Our target is N-acetyltaurine hydrolase from Bilateria, possibly just one domain of it.

Target sequence: MSSLSGKVQTVLGPIHPEQLGRTLTHEHLSMTFECCYCPPPAHQGTLSDAPILMKNLFWVKQNPYSNKENLLLSQEIEAITEEIMIFKAAGGGSIVENTTTGISRDIKMLKKMAEETGVNIISGAGFYVDATHSSSTRSMTVEQLTEVLVNEVLQGADGTNIKCGIIGEIGCSWPLTESEKKVLQATAEAQSQLGCPVNIHPGRNSDAPFHIIQILQEAGADISKTVMSHLDRTIFDETKLLEFAKLGSYLEYDLFGTEMLNYQFNQAVDMPSDNDRIKMLRLLINEGYEDRIVVSHDIHTKNRLLKYGGHGYSHILNNIVPKMLVRGISQQCVDKILLENPKQWLTFK
Starting binder, a 94-residue minibinder: SEIDEELDEILEDLAEAVDAGNEELTWNRKNKLMRFMEDVVKKYVDAGDDDAAEAFLRKVKQKLKDAGLEKFSDYAEDLQEVNEERRRRKRRRR

The two are predicted to dock like this:
């Protein structure tokens, strides 16, 4: 069936997995995130409408979803192209772009970025969370949704012939909605037909990843080809993390660089530091899960870009890897996380 | 009116999320209501029509009360305070 078996599907076409190099598995390069605008207190309305400036940057970093300009990453194509080149110069080879329908995927622009930089870019098929589902999406059957996903991988997305190389990020809220459940079931069916990798955005509750895996398994998905994203904001308890790890998905820590006092999406939790994330990686490695770990930054706002004094796409390679080594994570494990695990995940069955 | 139609749509969506007990969707739909209020108030204030802005906010609060959603009225009240303070400053100019 699939001529993609044993290959990785990039926006420039299939490549051999050995061409991937060091891979970030969860990034955004062109998107809009206005669906998640969080208005600040009314007296701070001028900060919401302000351009990002040195004098307001700390406020923007602490309230990233409350500044309207910050949510328009698609306005920064030139800066992002330059920052991808910085990632390449740091030894980066590939970026998985997780923007799906609902947050302004622009696969034509991703192809242009891949051509200009020489970095492999892999685009995602599918749908974001329920809040972004159109009435058309909500009315589709599982069969119709499966057809959409298969088409985006095999034929093209966004009205182009440029093809996606994963299904994901597939958006789930908590509790899971009926529309999101249908998309998950369609994801499982499409994955079975295609042998493709999957990336899941879980709802913000520590039970959500478990529930999602159950649905995917019951619908026939290959969990070993599935990434559960955002574990760093979803499962904080070590015992529960290890219970989840037994289920066999890839374990994605993808908010490296995101350190903030208040997490606007879930104020009940403390966002971990990058040091805390490294501790959790060490736990997973020590428990035998080094072959399942993947990492990224999930850059989706302007303030995370180097242009705005943020950490950029090179933060893992330049800053986190040296820290991992100092903290006793071997170079061999670093290479598994950045090279082998993404290669294994992204290769079509 | 077009504003009334959009407001009613937003309130229906918010009510649906609340009835389902979906906290993430409720958070999203509440923020959409708040943004809509910001946009409409800004439109009226930029046009010099402070009375229309106040009337709109009173309508939002009444519709929330009528729908059993009064707990979401705080932002409308906050916007009323911000606009009242802005109007007081204009009156103090010599």
């Amino acid at each position: 069936m699939s001529s993609l078996s044993g290959k990785v599907q990039t926006v420039l076409g299939p490549i051999h997995p050995e061409q991937l190099g060091r891979t970030l598995t969860h990034e955004h390069l062109s998107m809009t995130f206005e669906c998640c605008y969080c208005p600040p207190p009314a007296h701070q309305g001028t900060l919401s409408d302000a351009p990002i400036l040195m004098k307001n940057l700390f406020w923007v970093k602490q309230n990233p979803y409350s500044n309207k300009e910050n949510l328009l990453l698609s306005q920064e194509i030139e800066a992002i192209t330059e920052e991808i080149m910085i990632f390449k110069a740091a030894g980066g080879g590939s970026i998985v772009e997780n923007t799906t329908t609902g947050i302004s995927r622009d696969i034509k622009m991703l192809k242009k970025m891949a051509e200009e930089t020489g970095v492999n870019i892999i685009s995602g098929a599918g749908f974001y969370v329920d809040a972004t589902h159109s009435s058309s999406t909500r009315s589709m059957t599982v069969e119709q949704l499966t057809e959409v996903l298969v088409n985006e991988v095999l034929q093209g997305a966004d009205g182009t012939n440029i093809k996606c190389g994963i299904i994901g990020e597939i958006g789930c809220s908590w509790p899971l909605t009926e529309s999101e459940k249908k998309v998950l079931q369609a994801t499982a069916e499409a994955q079975s037909q295609l042998g493709c990798p999957v990336n899941i955005h879980p709802g913000r509750n520590s039970d959500a990843p478990f529930h999602i895996i159950q649905i995917l398994q019951e619908a026939g998905a290959d969990i070993s080809k599935t990434v559960m994203s955002h574990l760093d904001r979803t499962i904080f308890d070590e015992t529960k993390l290890l219970e989840f790890a037994k289920l066999g998905s890839y374990l994605e820590y993808d908010l490296f660089g995101t350190e903030m006092l208040n997490y606007q999406f879930n104020q009940a939790v403390d966002m971990p530091s990058d040091n805390d994330r490294i501790k959790m990686l060490r736990l997973l490695i020590n428990e035998g899960y080094e072959d399942r770990i993947v990492v990224s930054h999930d850059i989706h706002t302007k303030n995370r870009l180097l242009k705005y004094g943020g950490h950029g796409y090179s933060h893992i390679l330049n800053n986190i890897v040296p820290k991992m080594l100092v903290r006793g994570i071997s170079q061999q494990c670093v290479d598994k996380i950045l090279l082998e695990n993404p290669k294994q995940w992204l290769t079509f069955k | 009116s077009e504003i009334d139609e959009e407001l009613d749509e937003i309130l229906e969506d918010l009510a649906e999320a609340v009835d389902a007990g979906n906290e993430e969707l409720t958070w999203n739909r509440k923020n959409k209501l708040m943004r809509f209020m910001e946009d409409v108030v800004k439109k009226y204030v930029d046009a010099g029509d402070d009375d229309a802005a106040e009337a709109f906010l009173r309508k939002v609060k009444q519709k929330l009360k009528d729908a059993g959603l009064e707990k979401f009225s705080d932002y409308a009240e906050d916007l009323q305070e911000v606009n009242e303070e802005r109007r007081r400053r204009k009156r103090r100019r010599r």

Everything I describe here, structures and outcomes alike, is computed by a structural model: likely, but not verified by any measurement.

We begin with E24D and N28Y, both on the binder's helix 2. Together they are predicted to stabilize the complex, so this pair becomes the incumbent. At the start, E24 packs against the target's S173, G203 and R204, hydrogen-bonds to the backbone of W174 and R204, and forms a salt bridge with R204. D24 is one carbon shorter but still acidic, and it keeps all of that except the packing on R204. N28 hydrogen-bonds to the backbone of C35 and touches A131. Y28 gives up that hydrogen bond and spreads over C35, C36, V129 and A131. The larger aromatic surface may be what helps, though the two mutations arrive together and we can't divide the credit.

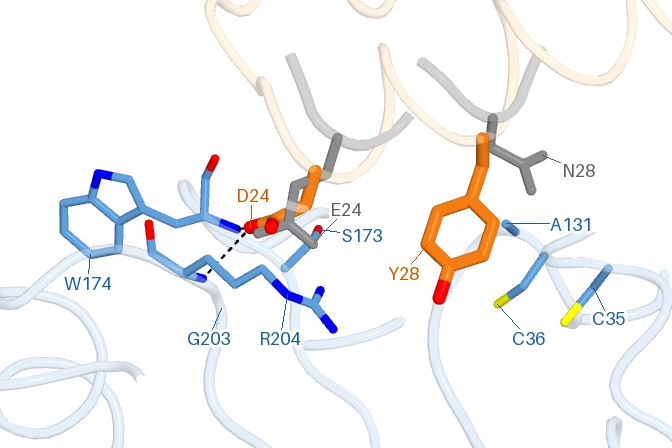
Close-up of E24D and N28Y, with the old side chains in gray, the new ones in orange and target residues including C35, C36, A131, S173, W174 and R204 in blue. Each close-up shows one of several predicted models, with close polar atoms joined by dashes; the discussion ignores those that don't recur across predictions.

The second step makes four mutations: R35A and E38Q on helix 2, L79Q and R88E on helix 4. The set is expected to enhance affinity, and all four are carried forward. E38 hydrogen-bonds to the target's Y37 and pairs its charge with K68. Q38 loses the charge pair, keeps Y37 and adds a hydrogen bond to S48. A35 still rests on Y37, as the much longer R35 did, and Q79 stays against A42, as L79 did. R88 has no lasting contact with the target, and neither does E88. Perhaps a neutral, polar side chain at 38 suits Y37 and S48 well enough to make up for the lost salt bridge, but that is a guess about one mutation in four.

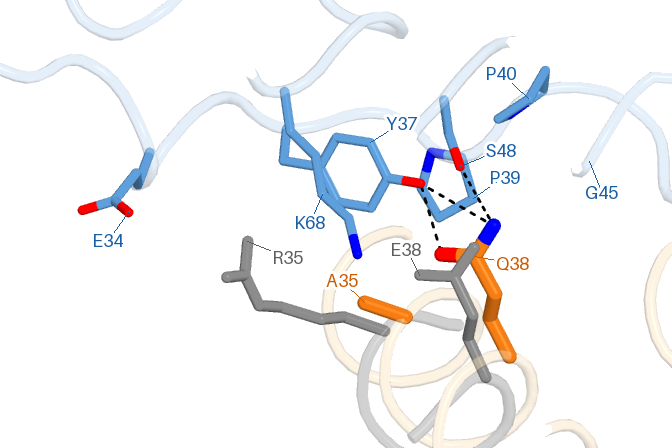
Close-up of E38Q and R35A, with target residues including Y37, P39, S48 and K68.

Next come N22D, in the loop just before helix 2, and W27S, on helix 2 itself. This pair ranks far worse, and the incumbent stays. In the incumbent, N22 hydrogen-bonds to S173 and to the backbone of P175, and packs on W174 and P175; D22 keeps only the packing on P175. W27 is the big aromatic of the interface, lying against C38, C36, Q264 and F265 and hydrogen-bonding to the backbone of Q264. S27 reaches none of them. Nearby, D24 also loses its salt bridge with R204. The simplest inference is that serine is too small to fill tryptophan's place, although N22D may share the blame.

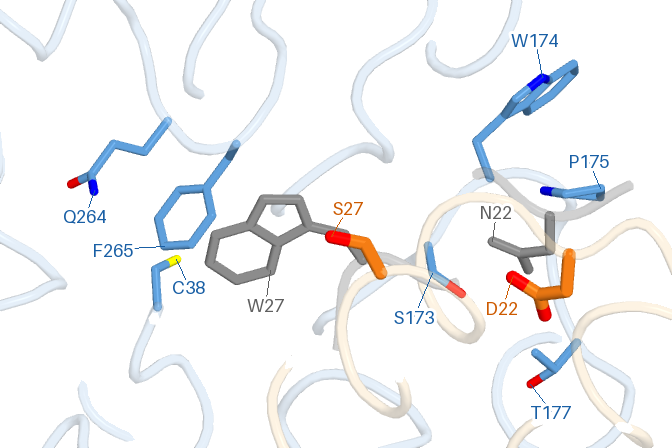
Close-up of N22D and W27S, with target residues including C38, S173, W174, P175, Q264 and F265.

The fourth step combines A20E on helix 1, N31S and Q38V on helix 2, and Y75F on helix 4. It is predicted to destabilize the complex severely, and nothing is kept. In the incumbent, A20 only grazes P175, N31 packs on C38 and P39, Q38 hydrogen-bonds to Y37 and S48, and Y75 sits against P39. With the four changes, the model no longer settles on a trustworthy placement, so there are no new contacts to read. One plausible contributor is V38, whose side chain cannot hydrogen-bond at all.

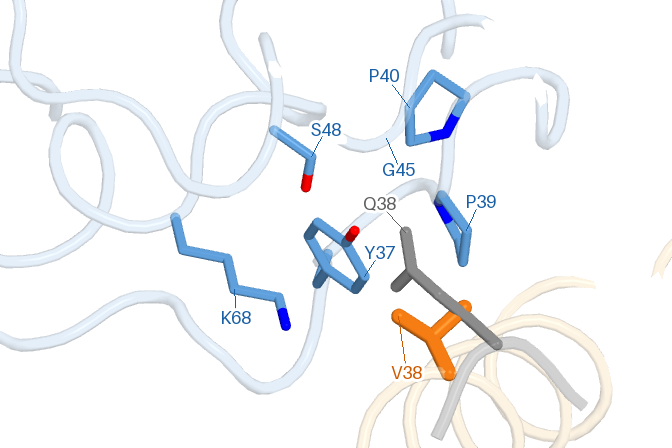
Close-up of Q38V, with target residues including Y37, P39, S48 and K68.

Now A20G on helix 1, with L25G, N31A and Q38M on helix 2. Affinity is expected to drop sharply, and the incumbent holds. L25 normally packs on the target's A131, while N31 covers C38 and P39 and Q38 makes its two hydrogen bonds. Again the model offers no reliable placement for the variant. Glycine and alanine remove side-chain bulk, and methionine removes the amide at 38, so several losses could be adding up; nothing here separates them.

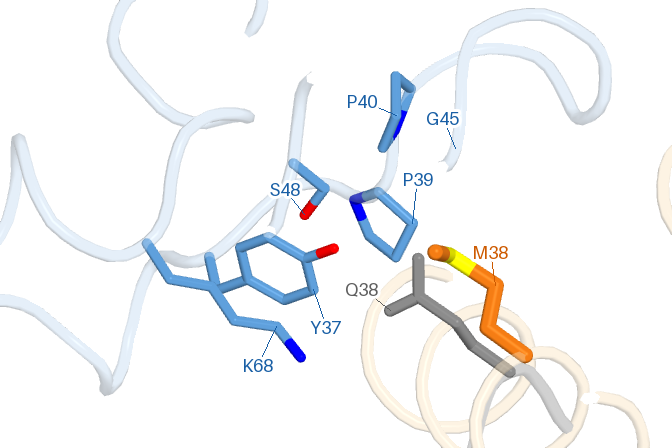
Close-up of Q38M, with target residues including Y37, P39, S48 and K68.

The sixth step is E23I with D24Y, neighbors on helix 2. It ranks far worse and is dropped. E23 merely brushes W174, and I23 doesn't touch the target at all. D24 is the busier residue, and Y24 swaps its salt bridge and backbone hydrogen bonds for one hydrogen bond to R204 and packing on V129 and S173. N22 loses its hydrogen bond to S173 and its packing on W174. Elsewhere the binder's D39 picks up a salt bridge with K68, evidently not enough to compensate. A likely reason is that tyrosine, being neutral, can't answer the positive charge of R204.

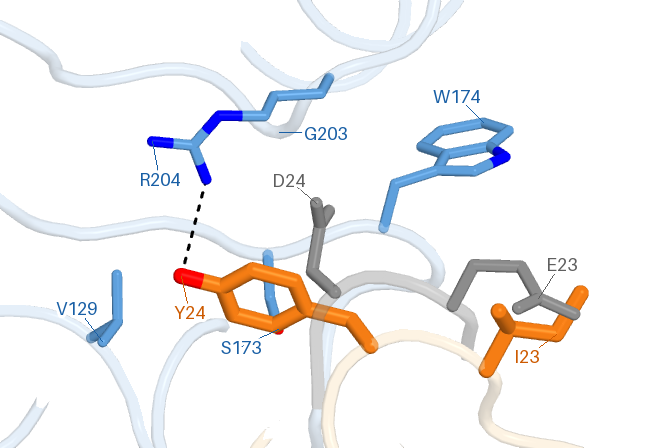
Close-up of D24Y and E23I, with target residues including V129, S173, W174, G203 and R204.

Four mutations follow: E23D, L25M and N31S on helix 2, and Y75D on helix 4. The combination is predicted to destabilize the complex, though less drastically than the steps just before it, and the incumbent stands. D23 grazes W174 just as E23 does. M25 actually gains ground, touching D130 and S173 as well as A131. But S31 has only slight contact with Y37, C38 and P39, D75 lets go of P39, and Q38 loses its hydrogen bond to S48. The smaller S31 and the charged D75 probably cost more than M25 brings in.

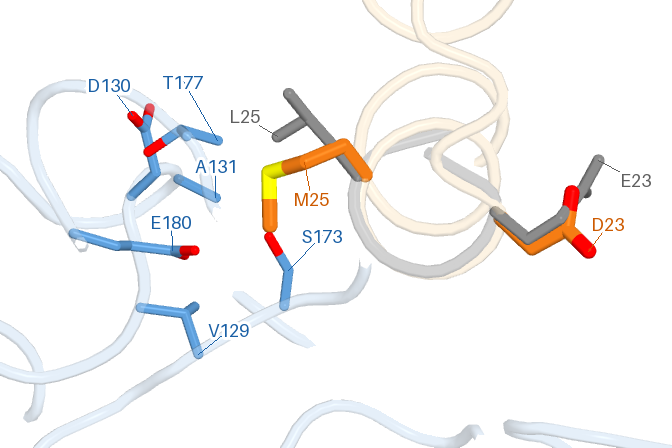
Close-up of L25M and E23D, with target residues including V129, D130, A131 and S173.

Step eight takes A20L on helix 1 together with R29P, M34Y and Q38T on helix 2. The result ranks far worse, and we keep the incumbent. R29 has a salt bridge with the target's D130, despite the like charge of R138 close by; P29 has no contact. T38 loses everything Q38 had with Y37 and S48, and L20 loses the light touch on P175. Y34 still packs on P39, as M34 did, and Y75 gains a hydrogen bond to the backbone of P40. Proline is a poor fit inside a helix, which may explain much of the damage, but the loss at 38 comes with it.

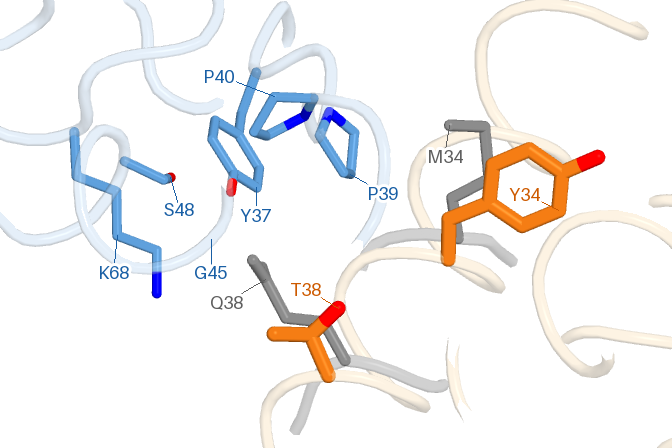
Close-up of Q38T and M34Y, with target residues including Y37, P39, P40, S48 and K68.

D24Y returns, this time with A20V on helix 1. The pair is expected to reduce affinity, so neither is retained. Y24 now packs on V129, S173 and F265, but has neither hydrogen bonds nor a salt bridge. V20 loses A20's slight contact with P175. Y28 slips off C36 and V129, and N22 off W174, while E23 gains a backbone-to-backbone hydrogen bond with W174. Once more, the missing negative charge opposite R204 is a reasonable suspect.

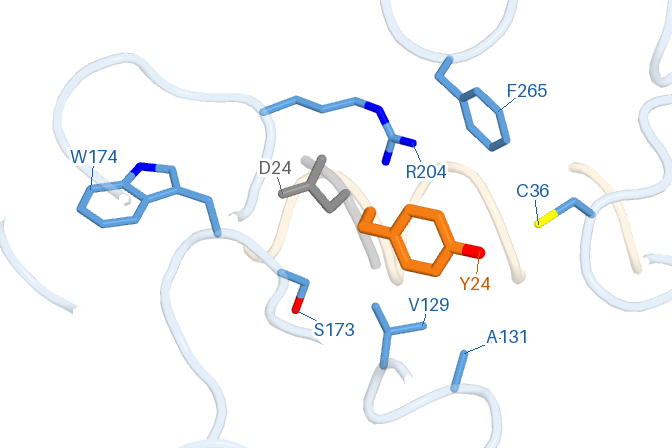
Close-up of D24Y, with target residues including V129, S173, W174, R204 and F265.

Then E2A and E5A on helix 1, with Q79L and R89E on helix 4. This set is predicted to leave affinity about where it was, and the incumbent is retained. Positions 2, 5 and 89 don't touch the target before or after. L79 packs on A42, just as Q79 does. With the contacts so little altered, a flat result is unsurprising.

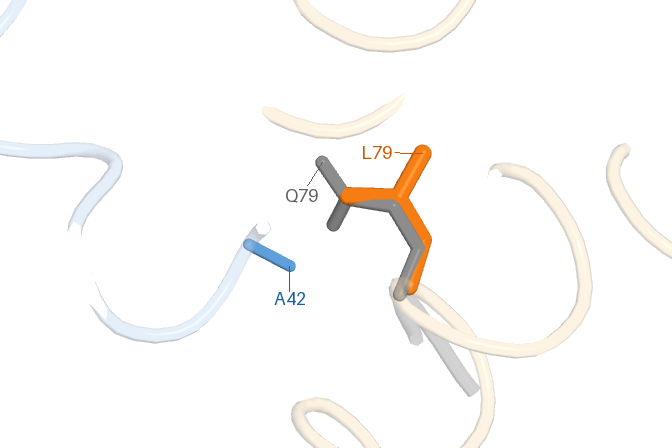
Close-up of Q79L, with the target's A42.

Step eleven is G21A, in the loop, and D24P, on helix 2. It is predicted to destabilize the complex severely, and it is not adopted. G21 lightly touches W174 and P175; A21 does not. P24 packs on S173 and P175 but has no hydrogen bond or salt bridge, and N22 loses its hydrogen bonds to S173 and to the backbone of P175. New contacts appear elsewhere, D39 with K68 and K42 with D49, without rescuing the design. Proline brings neither charge nor polarity to R204, which fits the drop.

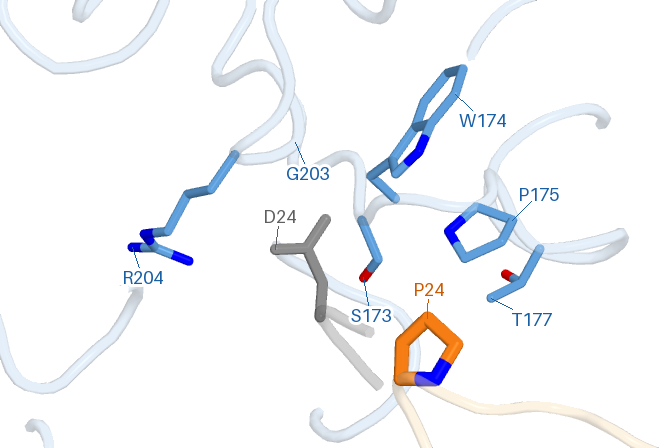
Close-up of D24P, with target residues including S173, W174, P175, G203 and R204.

Now D24W and N31M, both on helix 2. The pair ranks far worse, leaving the incumbent in place. The contacts at risk are D24's salt bridge and hydrogen bonds around W174 and R204, and N31's packing on C38 and P39. The model finds no dependable placement, so the new contacts can't explain the result. Still, W24 is bulky and uncharged where a small acid sat, and that may well hurt.

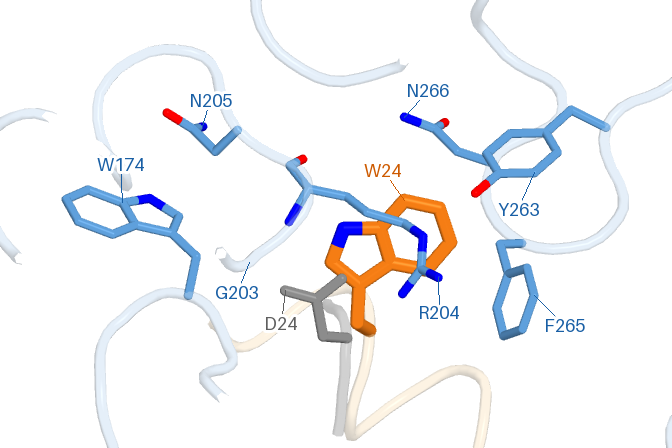
Close-up of D24W, the variant laid onto the earlier design's pose, with target residues including W174, G203, R204 and F265.

And N22D again, now with Y75K on helix 4. Affinity is expected to fall steeply, and the incumbent is unchanged. D22 keeps P175 but loses W174 and both hydrogen bonds. K75 leaves P39. The disturbance spreads: D24 loses its salt bridge with R204, and Q38 its hydrogen bond to Y37. Asparagine and aspartate are nearly the same size, so the added negative charge is the likelier problem at 22, with Y75K a possible accomplice.

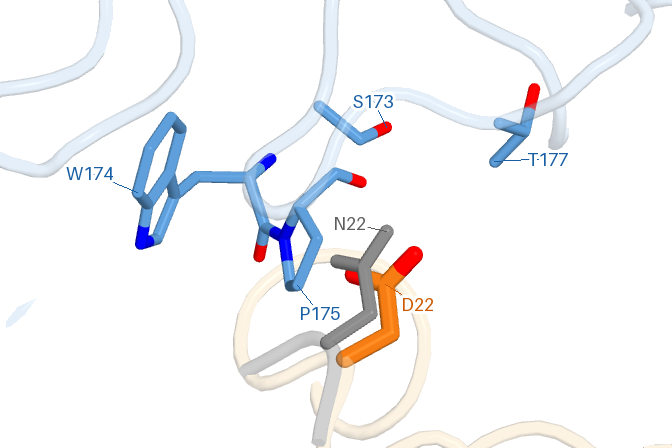
Close-up of N22D, with target residues S173, W174, P175 and T177.

So the best design overall is the incumbent from the second step, carrying E24D, N28Y, R35A, E38Q, L79Q and R88E. It is predicted to bind far better than the starting binder.

Final binder: SEIDEELDEILEDLAEAVDAGNEDLTWYRKNKLMAFMQDVVKKYVDAGDDDAAEAFLRKVKQKLKDAGLEKFSDYAEDQQEVNEERRERKRRRR

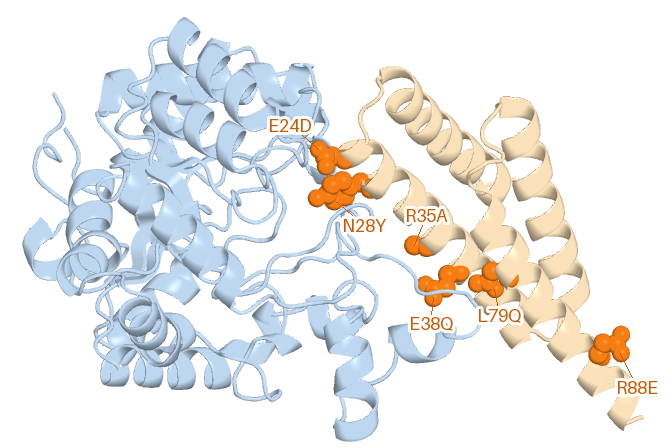
The whole final complex, with the target in pale blue, the binder in pale orange and the side chains that differ from the start as orange spheres.

What do the predictions favor against this target? Mostly a well-placed helix 2, with the loop before it. At 24, they favor a short acid facing R204: tyrosine, proline and tryptophan all rank worse there, though always with a companion mutation. At 22, keep the neutral amide near S173 and P175; aspartate does badly in both its trials, never alone. At 27, a large aromatic covers C38 and F265, and serine looks like a poor substitute. At 28, tyrosine suits the patch around C35 and A131.

At 38, glutamine serves Y37 and S48; valine, methionine and threonine all appear in sets that rank far worse. Asparagine at 31 is best left alone, since serine, alanine and methionine all come with losses. R29 is worth keeping opposite D130, and proline is worth avoiding in this helix. On helix 4, Y75 against P39 seems useful, while position 79 tolerates either leucine or glutamine over A42. Since most of these mutations travel in groups, treat each preference as a lead to test on its own.